# Antibody Fv recognition of a TNase-like domain-containing protein

Target sequence: MADVIYGIVTEVIDGDTFKVKVYYQSANNKAKYGDNETVRIANIDAPEIPSAAGLRAKVHLENKLKGRNVRLEIQARDTYGRLVCKVRLA

Starting Fv, with heavy (H:) and light (L:) chains each numbered sequentially: VH: EVKLEESGGGLVQPGGSMKLSCATSGFELSKFFMDWVRQSPEKGLEWVAEILTEFYGSATYYAESVKGRFTISRDDSKRRVYLQMNTLRAEDTGIYYCTGIESKDTYFKYWGQGTLVTVSA VL: DVVMTQTPLSLPVSLGNQASISCRSSQSLLTKNGITYLHWYLQKPGQSPKLLIYKVSNRASGVPDRFSGSGSGTDFTLKISRVEAEDLGVYFCSQALYAPHTFGSGTKLEIK

Predicted structure:
């Protein structure tokens, strides 16, 4: 069963990666997850940022998520320390 | 087997309208930005329009030369991409290719055979 | 828009000889991440374009190693070390760094 945390999106890095401030988690989840996490969206691969397509994807993810409440279903933590998550608006 | 098959081209008078269709199979369309690129002797290969995936709101982009006249759309459940062309001009004449960019990439990965559009008085 | 200029426009070559095609961009394609979004396509006679080389020097799946790409900034080169009959067609460079995507005018490779 995957862990679930909630947070507010503070910064969008690129078309598939963003930062959150975590505001809801259980006591067990607090031992596993920080107050600030970087999230990599599961099963979405955005174009690389300096490219025209990458910048467009980033803008649209910002419009969709920045400043919004999100529910994060955590699938893994990757080798860069990012949470790989299924993401939906809360 | 990957397939993209354009249809709907033909002869049309200036000021006329035409709708192109692209039937796709053999790849996961929902992971692709889909594009139209046209080819003419005068201008060579020219990017025309792009539609992003549903994840990015199916946002659309157009070449300046076609803005306000052309509309790209997609129906992933039917595995189709469309190009509605209005107020056609002679300079819109060419072979129109349905193509796409897997969203993680920046190159046109798959191309259809093309459909000829001729705008002539 | 970024203008992509190819030379020569027509390149007759004998089978087995080397061919070299130049592509020049009107703006530098250098990026801070070190990746250059310069791609090459081949359009064989009667066919649509097909990806040949991506990101300057990476061959697409199924492309023989006699094809190689190089270059940086504004100047890029496609080389074919030993031209075969199946290589004939029109070669296009393309840039994907700046919107909109733009293509070179094409170089028609012809067998002497």
């Amino acid at each position: 069963m995957a862990d679930v945390i909630y947070g507010i999106v503070t910064e969008v890095i690129d078309g598939d990666t963003f930062k959150v401030k975590v505001y809801y988690q259980s006591a067990n989840n607090k031992a596993k997850y920080g107050d600030n996490e970087t999230v990599r969206i599961a099963n979405i691969d955005a174009p690389e940022i300096p490219s025209a397509a990458g910048l467009r994807a980033k803008v649209h993810l910002e419009n969709k998520l920045k400043g919004r409440n999100v529910r994060l279903e955590i699938q893994a933590r990757d080798t860069y320390g990012r949470l790989v998550c299924k993401v939906r608006l809360a | 087997e990957v397939k993209l098959e354009e249809s709907g081209g033909g002869l049309v008078q200036p000021g006329g309208s035409m709708k192109l269709s692209c039937a796709t199979s053999g790849f996961e369309l929902s992971k692709f930005f889909m594009d139209w690129v046209r080819q003419s002797p005068e201008k060579g290969l020219e990017w025309v329009a792009e539609i992003l995936t549903e994840f990015y709101g199916s946002a659309t982009y157009y070449a300046e030369s076609v803005k306000g006249r052309f509309t790209i759309s997609r129906d992933d459940s039917k595995r189709r991409v469309y190009l509605q062309m209005n107020t056609l001009r002679a300079e819109d004449t060419g072979i129109y290719y349905c193509t796409g960019i897997e969203s993680k990439d920046t190159y046109f990965k798959y191309w259809g055979q093309g459909t000829l559009v001729t705008v002539s008085a | 828009d970024v203008v992509m200029t190819q030379t020569p426009l027509s390149l007759p070559v004998s089978l087995g000889n080397q061919a070299s095609i130049s592509c020049r961009s009107s703006q530098s394609l250098l990026t801070k991440n070190g990746i250059t979004y310069l791609h090459w396509y081949l359009q064989k006679p009667g066919q649509s374009p097909k990806l040949l080389i991506y990101k300057v020097s990476n061959r697409a799946s199924g492309v023989p190693d006699r094809f190689s790409g190089s270059g940086s900034g504004t100047d890029f080169t496609l080389k074919i070390s030993r031209v075969e009959a199946e290589d004939l067609g029109v070669y296009f460079c393309s840039q994907a760094l700046y919107a909109p995507h733009t293509f070179g005018s094409g170089t028609k490779l012809e067998i002497k």

All structures and binding changes described here come from computational prediction, not laboratory measurement.

## 1. L:I35K

L:Ile35, in CDR-L1, only grazes the target's Glu48. With lysine there, the variant is a better predicted binder and becomes the best design so far. L:Lys35 lies against Glu48 and forms a salt bridge with it, probably helping because it offers the carboxylate a polar partner, which isoleucine cannot.

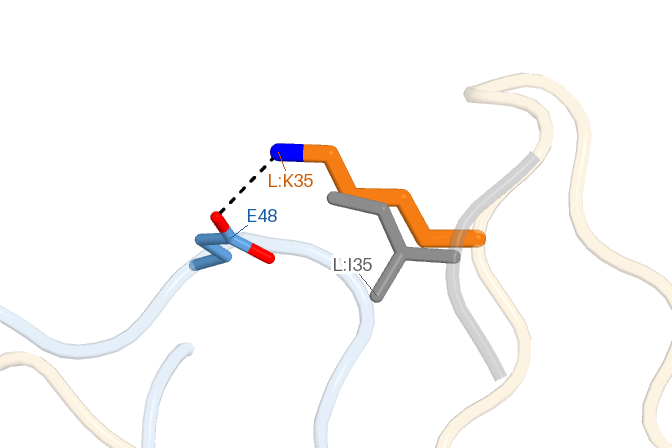
L:I35K beside the target's Glu48, with the old side chain in gray, the new one in orange and the target's residues in blue. These views use one predicted model apiece and draw its polar contacts as dashes; the description keeps to bonds found in a majority of the models.

## 2. L:L97A

In CDR-L3, L:Leu97 rests on the target's Pro50 and makes a backbone-to-backbone hydrogen bond with Ala52. Alanine gives a much poorer predicted binder, and leucine stays. No reliable bound structure emerges, but a methyl group is presumably too small to cover the proline ring.

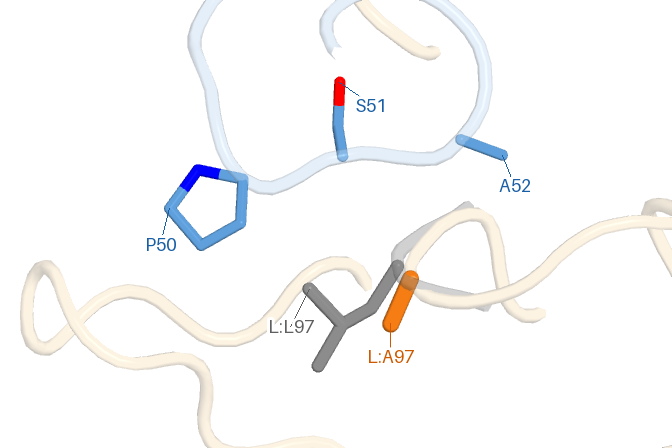
L:L97A with the target's Pro50, Ser51 and Ala52.

## 3. L:A96S + L:A99S

Both alanines lie in CDR-L3. L:Ala96 shares a backbone hydrogen bond with the target's Ala52, while L:Ala99 brushes Ala52 and Arg56. The pair yields a better predicted binder, and both edits are carried forward.

L:Ser96 keeps the backbone bond, and L:Ser99 hydrogen-bonds to Arg56. H:Leu52 now also meets Arg56, and H:Thr106 meets the target's Ser51. Small hydroxyl groups may suit this polar edge, though the credit cannot be divided between them.

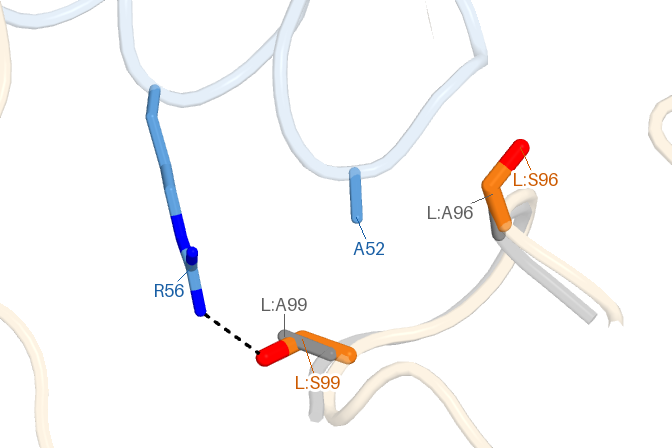
L:A96S + L:A99S with the target's Ala52 and Arg56.

## 4. L:K35N

L:Lys35 leans on the target's Glu48 and pairs with its charge. The asparagine variant is a roughly equal predicted binder, so lysine remains. L:Asn35 hydrogen-bonds to Glu48, while H:Phe55 loses its packing against the target's Lys64. A neutral hydrogen-bond donor apparently serves about as well here as a positive charge.

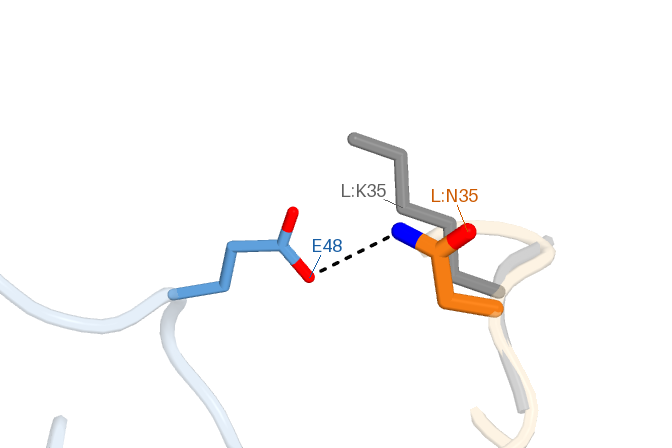
L:K35N beside the target's Glu48.

## 5. L:L97Y

Tyrosine replaces the leucine that covers the target's Pro50 and bonds through its backbone to Ala52. The result is a far poorer predicted binder than the best design so far, and it is set aside. L:Tyr97 keeps both interactions, so the contacts do not explain the drop. The site may prefer leucine's shape to a broad, rigid ring.

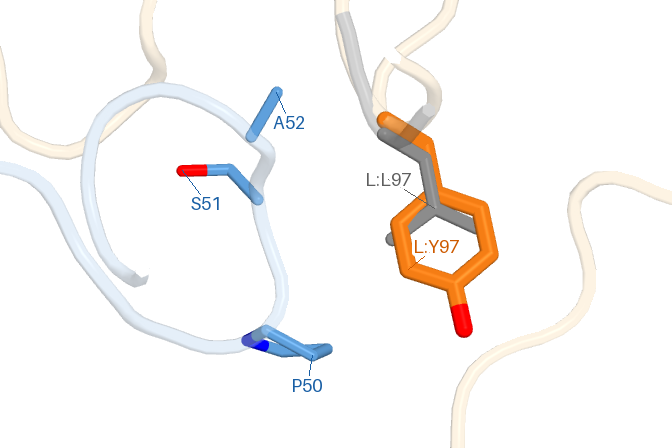
L:L97Y with the target's Pro50, Ser51 and Ala52.

## 6. H:Y56E

H:Tyr56, in CDR-H2, lies against the target's Gly15, Ala57 and His60 and hydrogen-bonds to the Gly15 backbone. Glutamate makes a much poorer predicted binder and is not kept. The complex cannot be modelled with confidence. Losing the ring and placing a negative charge on a largely uncharged patch are both plausible costs.

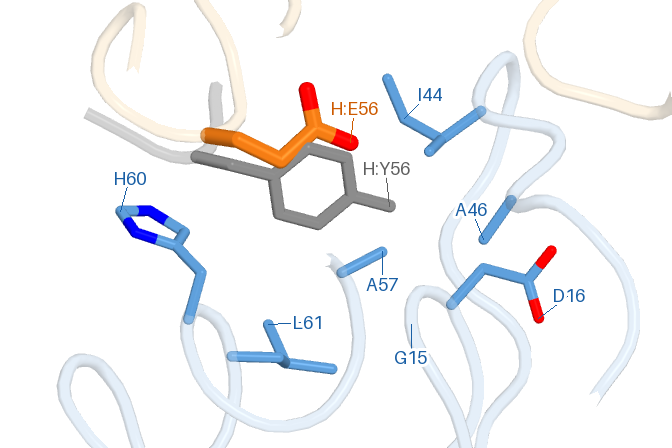
H:Y56E near the target's Gly15, Ala57 and His60.

## 7. H:Y56M + L:S96T

These edits replace the tyrosine spanning the target's Gly15, Ala57 and His60, and the serine whose backbone bonds to Ala52. A far poorer predicted binder results, and neither is retained.

L:Thr96 preserves the backbone bond. H:Met56 touches Ala57 and His60, making a backbone hydrogen bond with the latter, but loses Gly15. H:Phe55 also slips off the target's Leu61 and Lys64, and H:Ala59 off His60. This suggests a loosened CDR-H2, although threonine may contribute too.

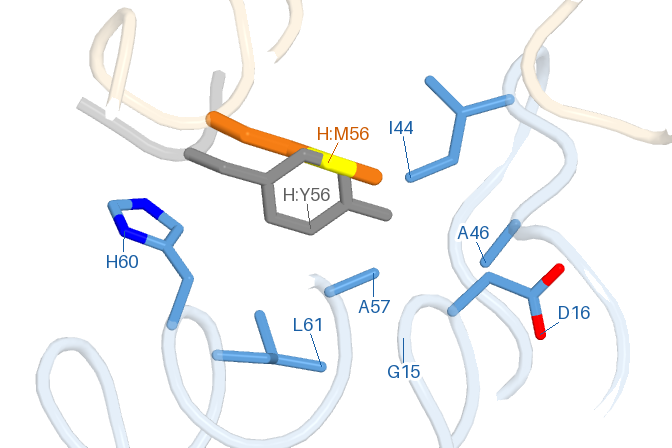
H:Y56M near the target's Gly15, Ala57 and His60.

## 8. L:S96A + L:H101E

L:Ser96 makes its backbone bond to the target's Ala52, whereas L:His101, also in CDR-L3, has no lasting target contact. This variant is a poorer predicted binder and is dropped.

L:Ala96 keeps the bond, and L:Glu101 forms a salt bridge with the target's Arg56. H:Leu52 leaves Arg56, H:Tyr61 trades its hydrogen bond to His60 for one to the Arg56 backbone, H:Tyr56 gains a backbone bond with His60, and H:Phe55 stops packing on Lys64. Arg56 already pairs with H:Glu50, so a second acid may disturb more than it adds, but the loss of serine could also matter.

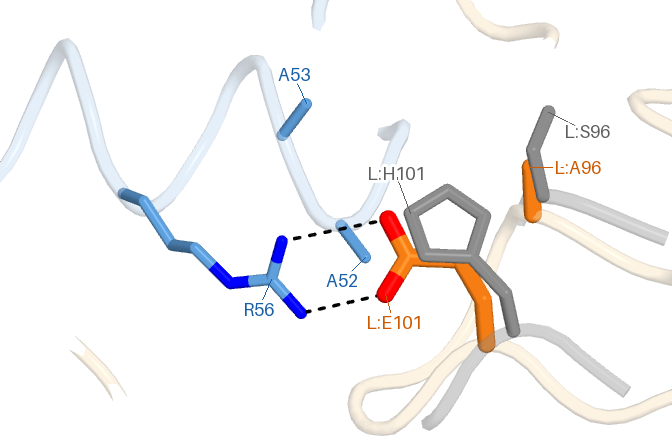
L:S96A + L:H101E with the target's Ala52, Ala53 and Arg56.

## 9. H:E50D + L:S96V

H:Glu50, in CDR-H2, forms a salt bridge with the target's Arg56, and L:Ser96 bonds to the Ala52 backbone. Together the edits give a poorer predicted binder, leaving the best design so far unchanged.

H:Asp50 keeps the bridge, but L:Val96 loses the backbone bond and only skims Ser51 and Ala52. H:Leu52 and H:Thr106 lose their contacts with Arg56 and Ser51. Branched valine may displace the loop, or the shorter acid may shift Arg56.

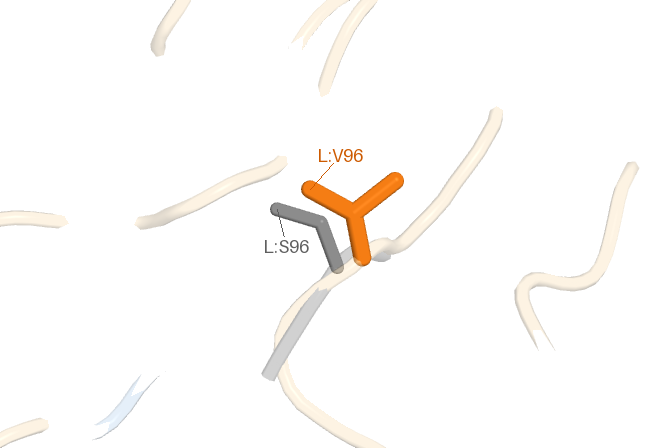
L:S96V, with no target residue close enough to be drawn.

## 10. L:Y37D

L:Tyr37, in CDR-L1, lies across the target's Glu48, Pro50 and Ser51 and hydrogen-bonds to Glu48. With aspartate the Fv is a much poorer predicted binder, and the edit is discarded. No dependable bound arrangement is found. Aspartate probably both removes a packing surface and repels Glu48.

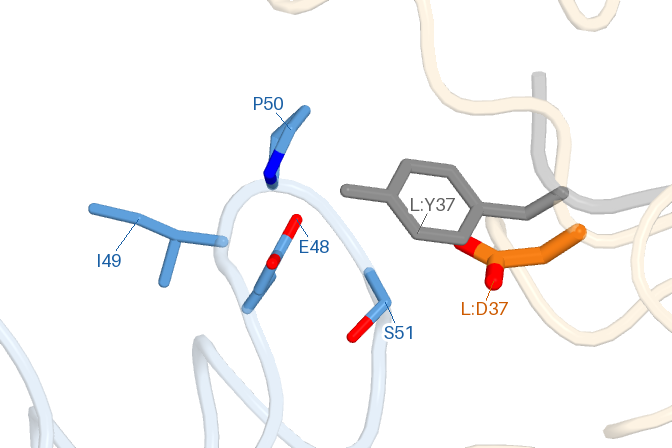
L:Y37D beside the target's loop from Glu48 to Ser51.

## 11. L:Y37F

Phenylalanine removes only the hydroxyl through which L:Tyr37 bonds to the target's Glu48. This makes a better predicted binder, which becomes the best design so far. L:Phe37 still covers Glu48, Pro50 and Ser51, suggesting that the ring is what counts. The hydroxyl may be redundant because L:Lys35 and L:Lys55 already engage Glu48, though the contacts do not show why removing it helps.

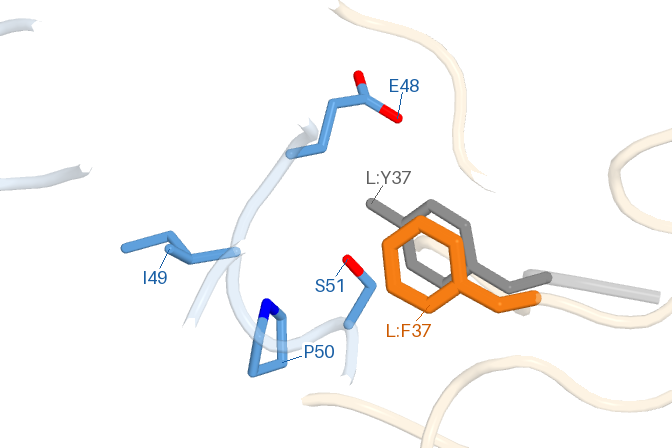
L:Y37F beside the target's loop from Glu48 to Ser51.

## 12. L:L97K

Lysine takes the place of L:Leu97, the partner of the target's Pro50 and Ala52. The variant is a far poorer predicted binder, so leucine is retained. L:Lys97 holds the backbone bond to Ala52 but no longer packs against Pro50. Taken with alanine and tyrosine, this points to a need for a nonpolar side chain of leucine's size and shape.

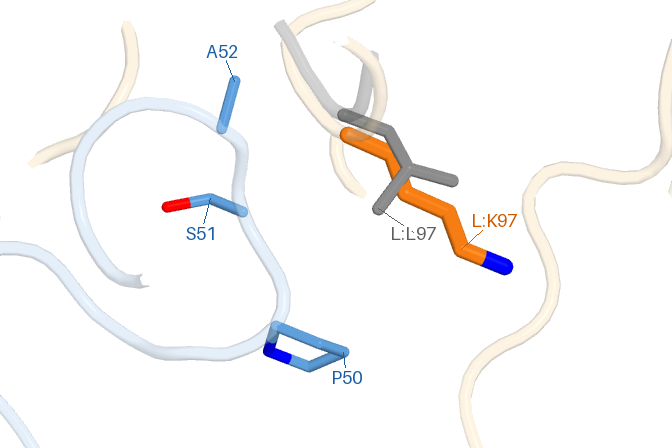
L:L97K with the target's Pro50, Ser51 and Ala52.

## 13. H:S103Y + L:S99Y

H:Ser103, in CDR-H3, hydrogen-bonds to the backbone of the target's Asp45, and L:Ser99 to Arg56. Two tyrosines produce a much poorer predicted binder and are not adopted. The model cannot place the Fv confidently. Either ring, or both, may be too bulky for a site that fits serine.

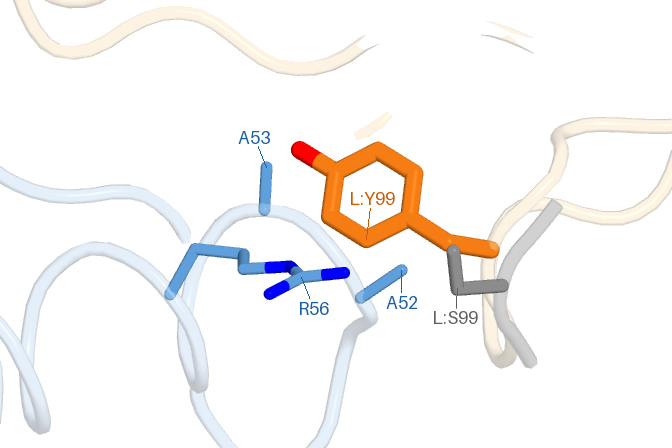
L:S99Y with the target's Ala52, Ala53 and Arg56.

## 14. H:A59S + L:S99R

H:Ala59, in CDR-H2, sits against the target's His60, while L:Ser99 hydrogen-bonds to Arg56. The combination is a far poorer predicted binder and goes no further.

H:Ser59 scarcely reaches His60, and L:Arg99 presses against Arg56, bringing like charges together. H:Lys104 gains a backbone bond to the target's Asp45, but H:Phe33, H:Leu52 and H:Thr106 lose their packing on Ala53, Arg56 and Ser51, respectively. Repulsion and crowding are likely causes, although the two edits are not separated.

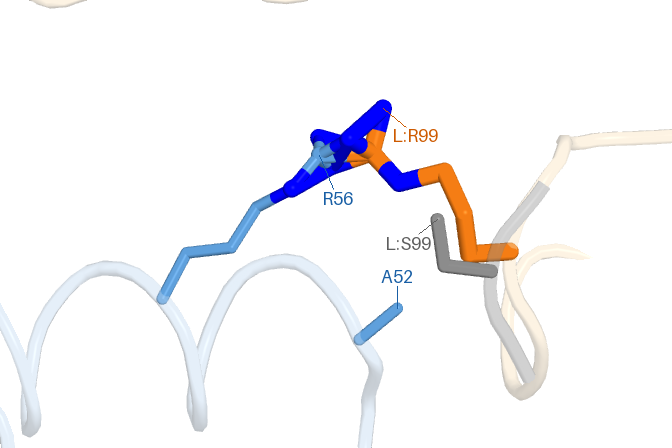
L:S99R with the target's Ala52 and Arg56.

## 15. L:F37W + L:S96N

L:Phe37 covers the target's Glu48, Pro50 and Ser51, and L:Ser96 bonds to the Ala52 backbone. Enlarging both gives a poorer predicted binder, and neither edit is kept. The new residues preserve those contacts, but L:Lys55 loses its salt bridge to Glu48 and H:Ser103 its bond to Asp45. Extra bulk at either position may nudge the target's loop away from these partners.

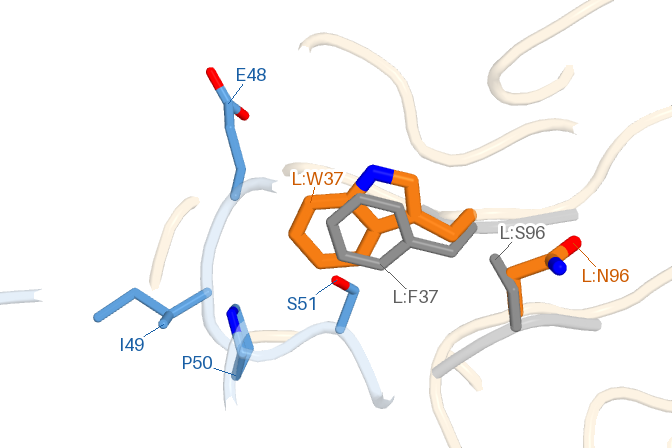
L:F37W + L:S96N with the target's loop from Glu48 to Ser51.

## 16. H:Y56F + H:K104G

H:Tyr56 hydrogen-bonds to the target's Gly15 and packs against Gly15, Ala57 and His60, while H:Lys104, in CDR-H3, rests on Asp45. This variant is a much poorer predicted binder, and both original residues stay.

H:Phe56 keeps the packing and adds Ile44 and a backbone bond with His60, but lacks the hydrogen bond to Gly15. H:Gly104 exchanges packing for a backbone bond with Asp45, and H:Thr106 gains contact with the target's Pro47. The missing hydroxyl, the missing lysine side chain or a more flexible loop could outweigh these gains.

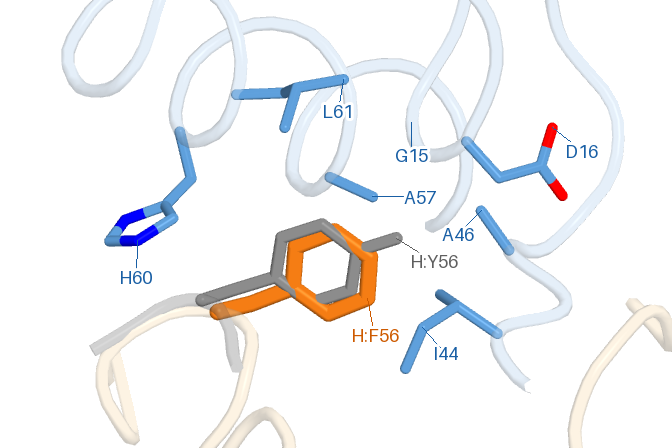
H:Y56F near the target's Gly15, Ile44, Ala57 and His60.

## What the target wants from a binder

The best design overall is variant 11, carrying L:I35K + L:Y37F + L:A96S + L:A99S. It is a far better predicted binder than the starting Fv, with a confidently modelled interface.

Final sequence: VH: EVKLEESGGGLVQPGGSMKLSCATSGFELSKFFMDWVRQSPEKGLEWVAEILTEFYGSATYYAESVKGRFTISRDDSKRRVYLQMNTLRAEDTGIYYCTGIESKDTYFKYWGQGTLVTVSA VL: DVVMTQTPLSLPVSLGNQASISCRSSQSLLTKNGKTFLHWYLQKPGQSPKLLIYKVSNRASGVPDRFSGSGSGTDFTLKISRVEAEDLGVYFCSQSLYSPHTFGSGTKLEIK

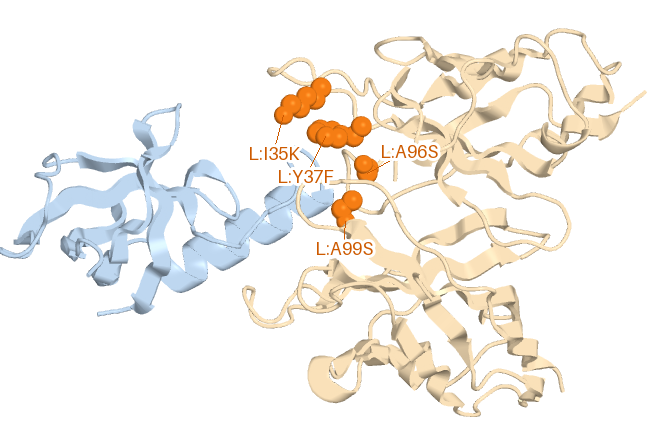
The final complex, with the target in pale blue, the binder in pale orange and side chains that differ from the start as orange spheres.

Along the target's loop from Glu48 to Ser51, the predictions favor close nonpolar packing from L:Phe37 and L:Leu97, with a polar partner for Glu48 at L:35, either lysine or asparagine. L:Lys55 supplies a further salt bridge, and the backbones of L:Ser96 and L:Leu97 hold the target's Ala52.

Around the target's Arg56, they favor keeping H:Glu50 and the small serines at L:96 and L:99. H:Tyr56 appears to need both ring and hydroxyl to link the target's Gly15 with the helix bearing Ala57 and His60, although the hydroxyl is never tested alone. Beside it, the unedited H:Phe55 covers the target's Ile41, Ile44, Leu61 and Lys64, while H:Ser103 and H:Lys104 hold Asp45.

The predictions argue against acids at L:37 or H:56 and against departing from leucine at L:97. Paired edits also caution against bulk at the contacting serines and positive charge beside Arg56. An added salt bridge or hydrogen bond does not ensure better predicted binding when neighboring contacts are lost.